Interviewer: The target is an HTH marR-type domain-containing protein: MTTDKGWLSDAEQQAWRTHLDVSRLLMYQLERDLQPFGLTNYDYEILVNLSESPERRVRMSELADRTRQSKSRLSHQITRMEKAGLVRRESCESDKRGLFAVLTDQGWETMRGVAPHHVASVRRHFIDLLSPQALEEVQKSLATVAEHLHAVHDR

The starting minibinder is: SLEGMSPEELAKYLEKELKKAIKKAKKNKKKGGDKEEEDEIFERFFELFLMLSGVTAAARKAGNNALAEKIFDEQDKLAKEYLEILNQ

Folding the sequences together gives this model.
Amino acid sequence: MTTDKGWLSDAEQQAWRTHLDVSRLLMYQLERDLQPFGLTNYDYEILVNLSESPERRVRMSELADRTRQSKSRLSHQITRMEKAGLVRRESCESDKRGLFAVLTDQGWETMRGVAPHHVASVRRHFIDLLSPQALEEVQKSLATVAEHLHAVHDR
Amino acid sequence: SLEGMSPEELAKYLEKELKKAIKKAKKNKKKGGDKEEEDEIFERFFELFLMLSGVTAAARKAGNNALAEKIFDEQDKLAKEYLEILNQ
Repeated sequence: MTTDKGWLSDAEQQAWRTHLDVSRLLMYQLERDLQPFGLTNYDYEILVNLSESPERRVRMSELADRTRQSKSRLSHQITRMEKAGLVRRESCESDKRGLFAVLTDQGWETMRGVAPHHVASVRRHFIDLLSPQALEEVQKSLATVAEHLHAVHDR
Repeated sequence: SLEGMSPEELAKYLEKELKKAIKKAKKNKKKGGDKEEEDEIFERFFELFLMLSGVTAAARKAGNNALAEKIFDEQDKLAKEYLEILNQ
């Protein structure tokens, strides 16, 4: 009796496959729309995180956690963004081994210039295709899954 | 050279270079959109876009917010033109 359930129903499989398809295609499309600005989705995420943080700075270890990246991968990404003038590293006064990633004035102005076009892309390919009610249900449903996944990863 | 330019002169130079990149992008689209040429134009556009953002930042830091917003508005206009070409 309790051993009979293992496979997805037709409705469950359709929902799961649709989620996977949208996740892959949307991220691909948003990446393409950022490409003219020389940014990946990860680069844009860094810019947003820094811009929303106090003094436009975040400790590198915390930034790696927020973006779900290894410290090594984040470090390489920050180096590339540093060469582009978007961010800089800054020593942590309270921890000599610690570093902050800091959004430069140029990085702020670049993000300010890119953001309206990125928002337009998000609207065109996702937001404006859904009713307000549909968007609310997406948020509620995904929030339930997100709460579970955060608990599994203790975040 | 660029080192002797005022912020306003530098902005106008960079805006002119952005317009050149846009013109090349239009030509490339008409020729069927060669991928390698498209990548070269894209890299140039991005470089100029970042440099122009730097001029905006410098103007704002110097307290010349009117110039900063003028540069920003032109940059935004040029970005829209470029994106329209890419979406054709």

Designer: All structures and binding effects here are computed, and none is measured.

Interviewer: What does F49W, in the binder's second helix, do?

Designer: Computed binding goes down sharply. F49 lies against target F37, G113 and V114, and with tryptophan the binder has no reliable placement. The double ring is probably too large for this patch.

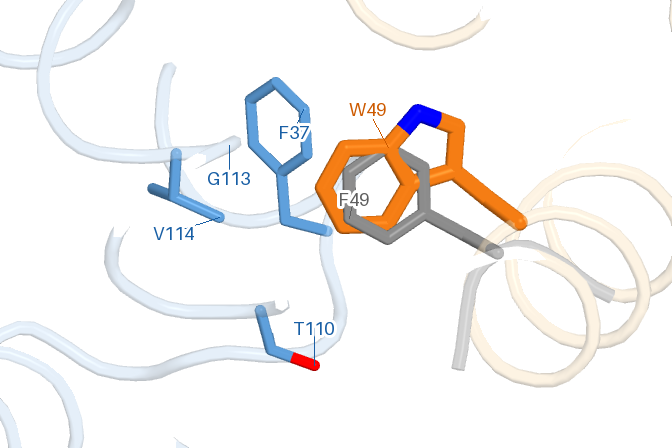
F49W near target F37, G113 and V114, with the old side chain gray, the new one orange and target residues blue. Only one of the repeated predictions is pictured each time, with dashes for its possible hydrogen bonds; the text goes by what most predictions agree on, which may be fewer bonds.

Interviewer: And S53L, one turn along?

Designer: Predicted affinity falls steeply. The serine sits against target E109 and T110, hydrogen bonding to T110. Leucine leaves the binding mode uncertain, perhaps because it crowds this close approach.

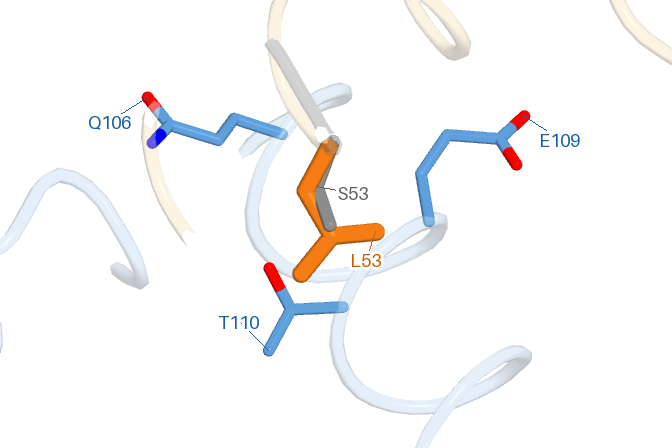
S53L laid onto the earlier design's pose, near target Q106, E109 and T110.

Interviewer: What about F45N in helix two with F72V in helix three?

Designer: The predicted effect is strongly negative. F45 only grazes target P36, while F72 covers target R112 and G113. No dependable complex emerges. Losing that aromatic cover may matter, but neither change is isolated.

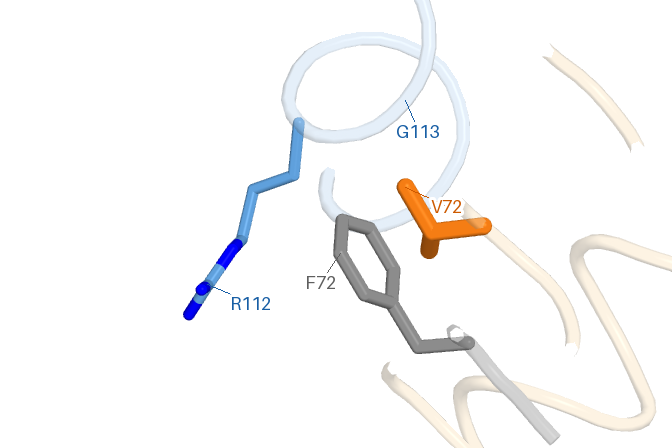
F72V beside target R112 and G113.

Interviewer: How do F46S and S53T fare together?

Designer: Computed binding is about level, so the start remains the current lead. Binder position 46 trades target F37 and G38 for P36. T53 still meets target E109 and T110 but lacks the hydrogen bond. Elsewhere, binder K61 gains a salt bridge to target D105, while binder F49 loses target G113 and V114. Gains and losses may cancel.

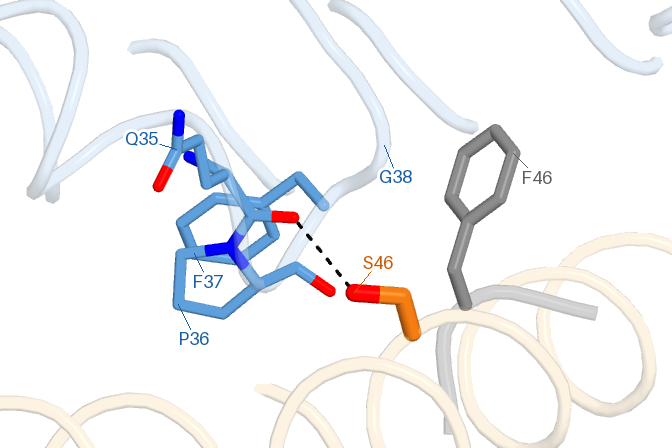
F46S near target P36, F37 and G38.

Interviewer: What happens with L50Y and A57E, both in helix two?

Designer: They are predicted to weaken binding greatly. L50 nestles against the target's A84, L86 and T110, and A57 against its D105 and E109. The new arrangement is uncertain. Tyrosine might be too bulky, and glutamate might repel those acidic neighbours.

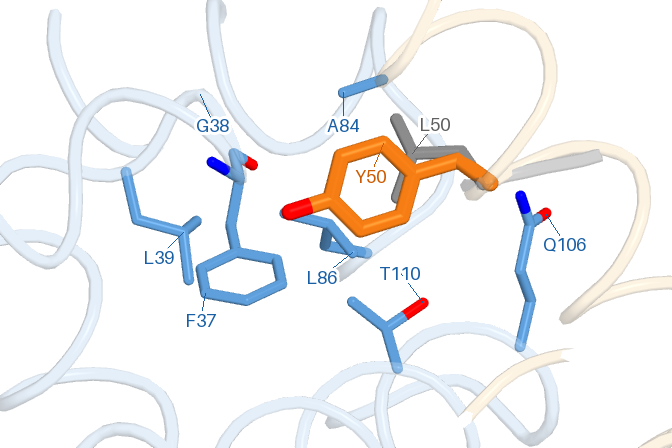
L50Y superimposed on the earlier pose, near target A84, L86, Q106 and T110.

Interviewer: And G54N with E69Y?

Designer: Predicted affinity falls. G54, in helix two, brushes target Q106, and E69, in helix three, forms a salt bridge with target R112. Tyrosine cannot supply that charge, but with two changes and no trustworthy pose, the cause stays open.

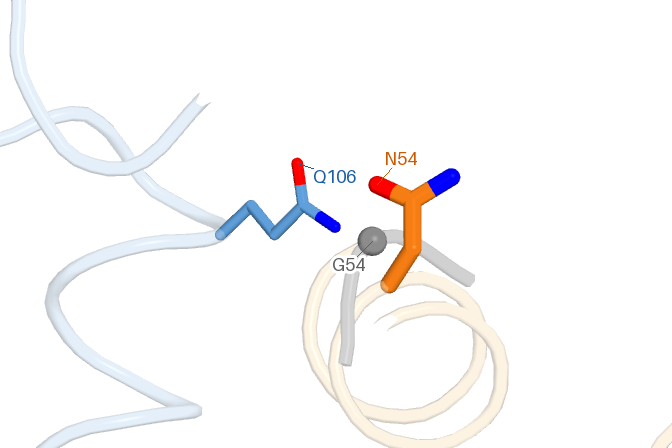
G54N beside target Q106.

Interviewer: What about D39T and A57R in helix two?

Designer: Computed binding goes far down. Binder D39 has no lasting target contact, while A57 touches target D105 and E109. Arginine would complement their charge, yet the design finds no clear placement. Both designs that enlarge A57 fare badly, hinting at limited room, though each carries another change.

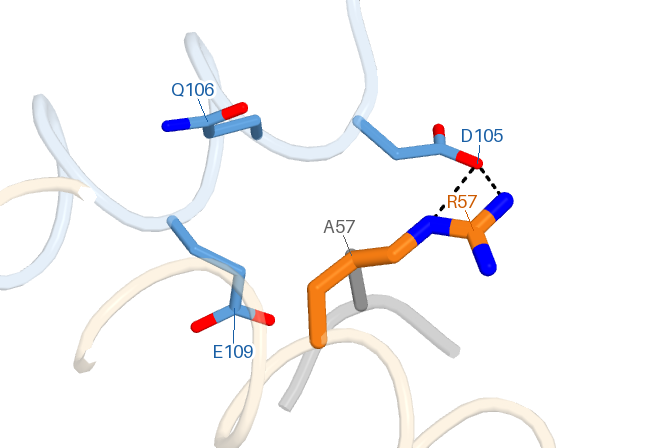
A57R near target D105, Q106 and E109.

Interviewer: In helix three, what do A79Q and K80F do?

Designer: Their predicted effect is heavily negative. A79 tucks against target F37 and H117, and K80 skims H117. The altered complex is too uncertain to read, though glutamine may not fit where alanine's methyl group does.

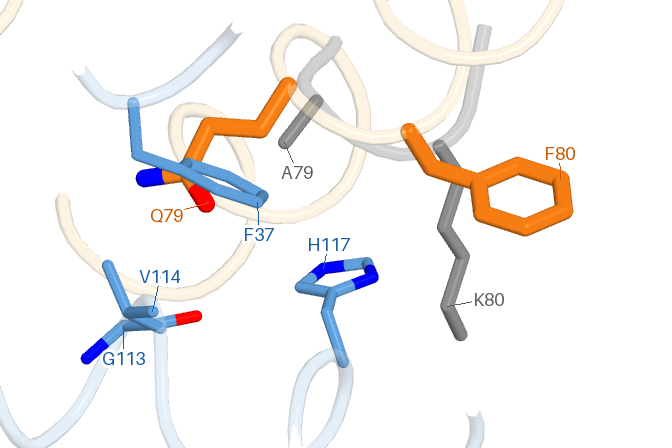
A79Q and K80F near target F37 and H117.

Interviewer: And L86W, near the end of that binder helix?

Designer: It is predicted to strengthen binding, and this design becomes the current lead. Both side chains rest on target P36, so the contacts do not explain the gain. A broad aromatic face may simply cover proline better.

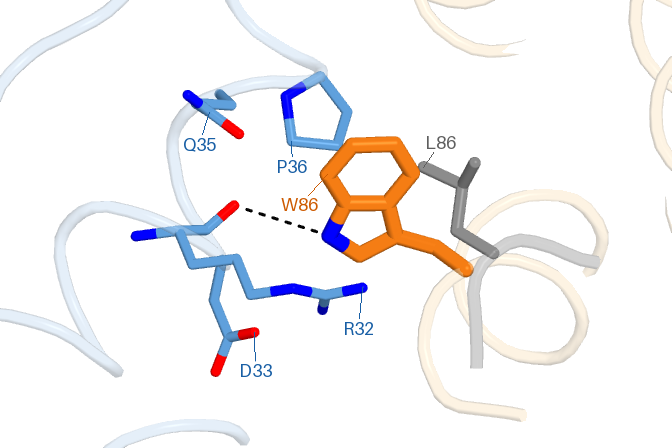
Binder L86W near target R32, D33, Q35 and P36.

Interviewer: With W86 kept, what about F49Y and F72D?

Designer: Predicted affinity falls a long way. F49 meets target F37, T110, G113 and V114, and F72 meets target R112 and G113. No convincing pose remains. Aspartate could pair with arginine but gives up the ring's surface, a possible cost that this design cannot separate from the tyrosine's effect.

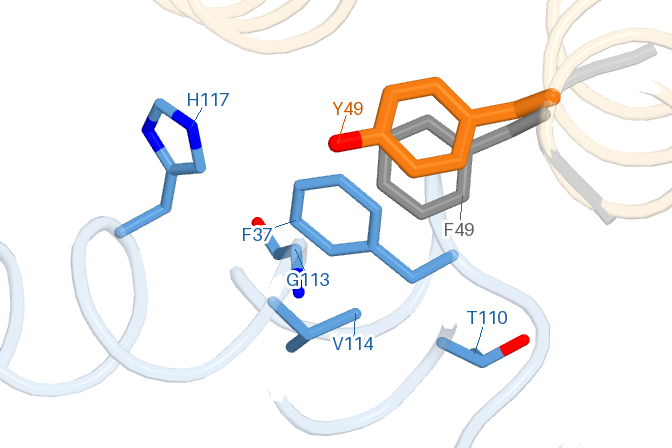
F49Y overlaid on the earlier pose, near target F37, T110, G113 and V114.

Interviewer: What does F46S alone do to the current lead?

Designer: Computed binding goes up substantially, and the change is kept. Phenylalanine lies against target F37 and G38. Serine retains F37, and its backbone hydrogen bonds to the backbone of target P36. Binder F45 also settles onto P36, and W86 gains a hydrogen bond to target D33. The smaller residue plausibly lets the helix come closer.

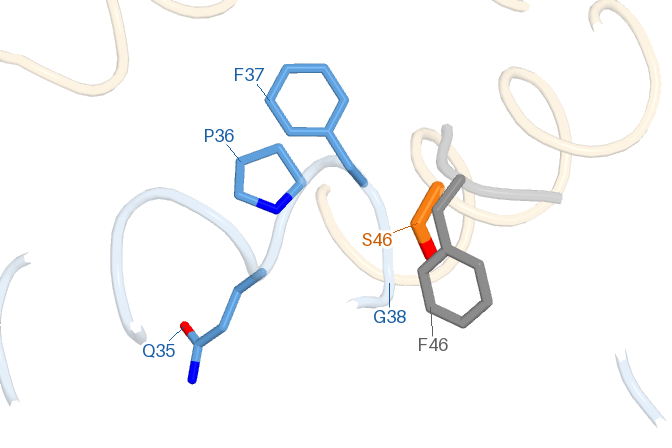
F46S beside target Q35, P36, F37 and G38.

Interviewer: And K80Q?

Designer: Predicted affinity is essentially unchanged, so lysine stays. Either residue touches target H117 from helix three, suggesting that this contact does not need a positive charge.

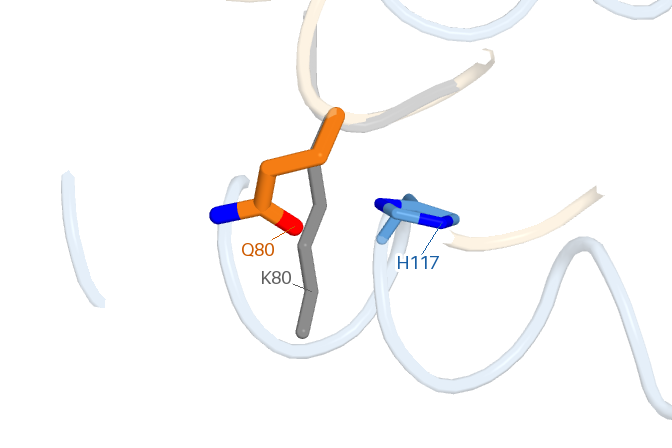
K80Q beside target H117.

Interviewer: What about S6T, in a binder loop?

Designer: The predicted effect is neutral, and the change is not kept. Neither residue makes sustained contact with the target, which probably explains the indifference.

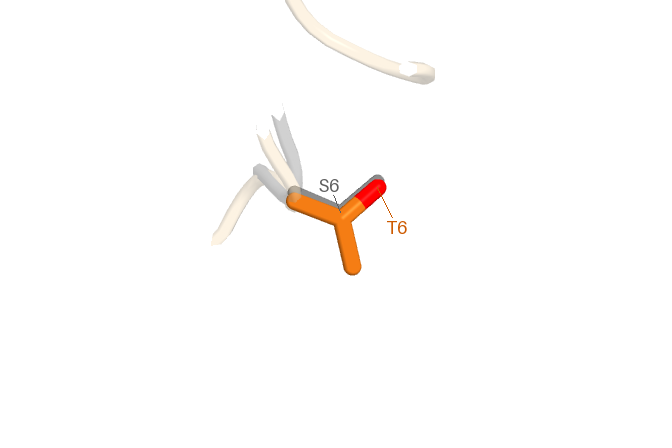
S6T, with no target residue close enough to draw.

Interviewer: How does S53T do by itself?

Designer: It is predicted to weaken binding severely. Threonine touches target E109 and T110 as serine does, and binder A57 and R60 even gain contact with E109, so the contacts offer no clear cause. Its extra methyl group may fit poorly. This cost could have masked the benefit of F46S when the two came together, although that design lacks W86.

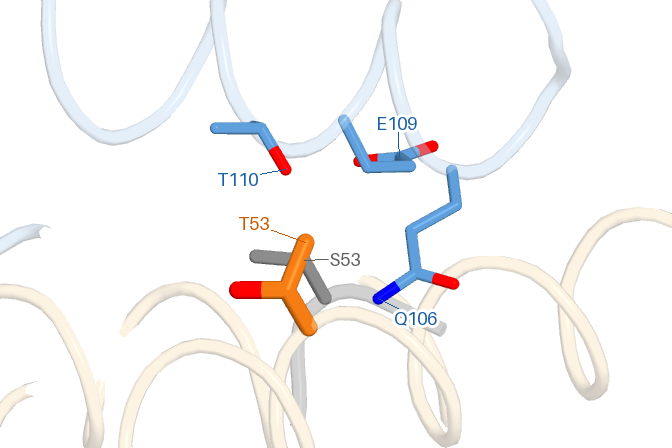
S53T near target Q106, E109 and T110.

Interviewer: And F49Y together with S53T?

Designer: Computed binding goes down against the current lead. Y49 keeps target F37 and V114 but loses G113, while T53 adds target Q106. Binder A79 loses target H117, and W86 swaps its hydrogen bond from target D33 to the backbone of R32. The drop is smaller than with S53T alone, so threonine is the likelier burden.

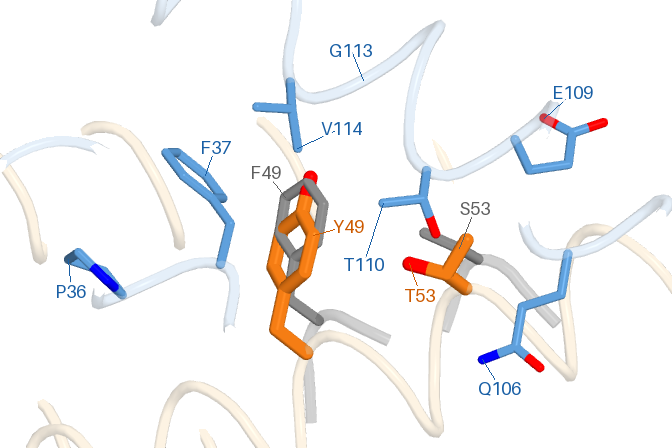
F49Y and S53T near target F37, Q106, E109, T110 and V114.

Interviewer: What if F49Y comes with F42L, also in helix two?

Designer: Predicted affinity rises, and both changes enter the current lead. L42 reaches target P36 as well as Q35, and Y49 again holds target F37 and V114 without G113. Binder S53 regains its hydrogen bond to target T110, L83 meets target P36, and W86 bonds to the backbone of target R32. Against that, binder S46 loses target P36 and F37, and A79 loses target H117. The interface seems to resettle, and neither change can take sole credit.

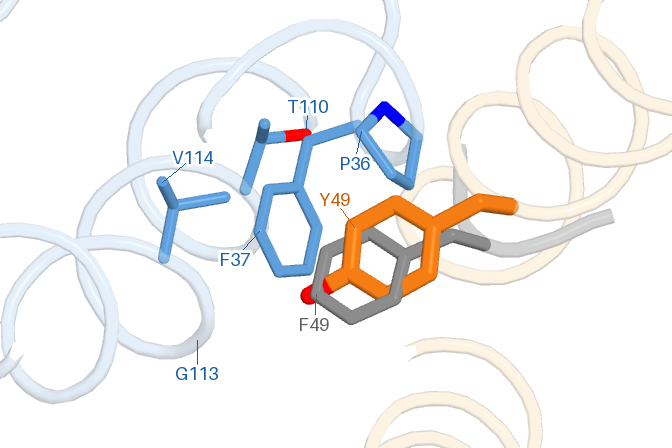
F49Y near target F37, G113 and V114.

Interviewer: What about Y49F with G54Y?

Designer: The predicted effect is negative, so neither is kept. F49 recovers target G113, and Y54 leans on target Q106, which glycine hardly reaches. Binder S46 and A79 also gain contact with target F37. These added contacts do not account for the decline, and either change could be responsible.

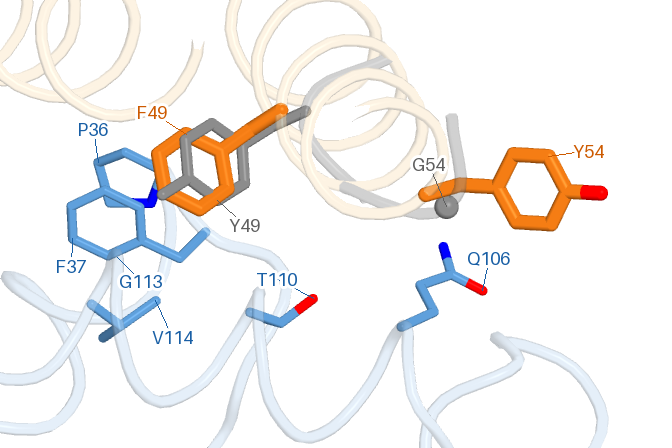
Y49F and G54Y near target F37, Q106, G113 and V114.

Interviewer: Which design comes out best overall?

Designer: The one carrying F42L, F46S, F49Y and L86W. Its computed binding is far above the start's, and its interface is predicted with confidence. Its sequence is: SLEGMSPEELAKYLEKELKKAIKKAKKNKKKGGDKEEEDEILERFSELYLMLSGVTAAARKAGNNALAEKIFDEQDKLAKEYLEIWNQ

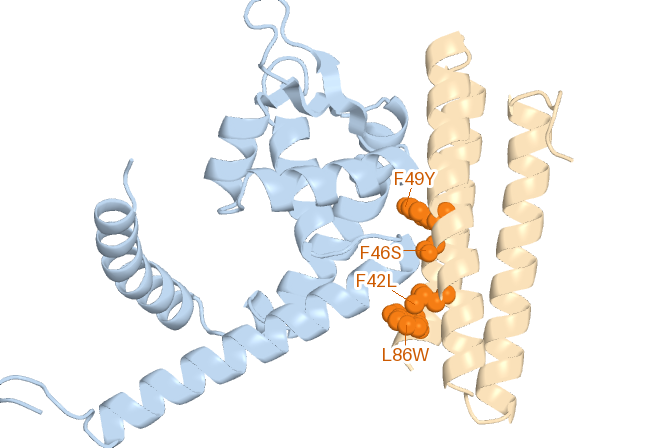
The final complex, with the target pale blue, the binder pale orange and side chains that differ from the start as orange spheres.

Interviewer: So what does this target want from a binder?

Designer: The predictions favor two helices covering target P36, F37 and the helical face from D105 to H117. On the binder, that means a single aromatic ring at 49, tyrosine in the best design, against target F37 and V114, and tryptophan at 86 over target P36. Binder L42, F45, Y82 and L83 also surround that proline, while L50 meets target T110 and F72 covers target R112 and G113.

Small residues matter too: serine is favored over phenylalanine at binder position 46, and over threonine or leucine at 53. The best design also keeps its polar partners, with binder R60 and E69 forming salt bridges to target E109 and R112, and binder D76 hydrogen bonding to target H117.

The predictions argue most clearly against tryptophan at 49 and added bulk at 53. Less certainly, because the changes come in pairs, they discourage enlarging binder L50, G54, A57 or A79, or removing the ring of F72 or the charge of E69. Here, extra contacts alone are a poor guide to predicted affinity.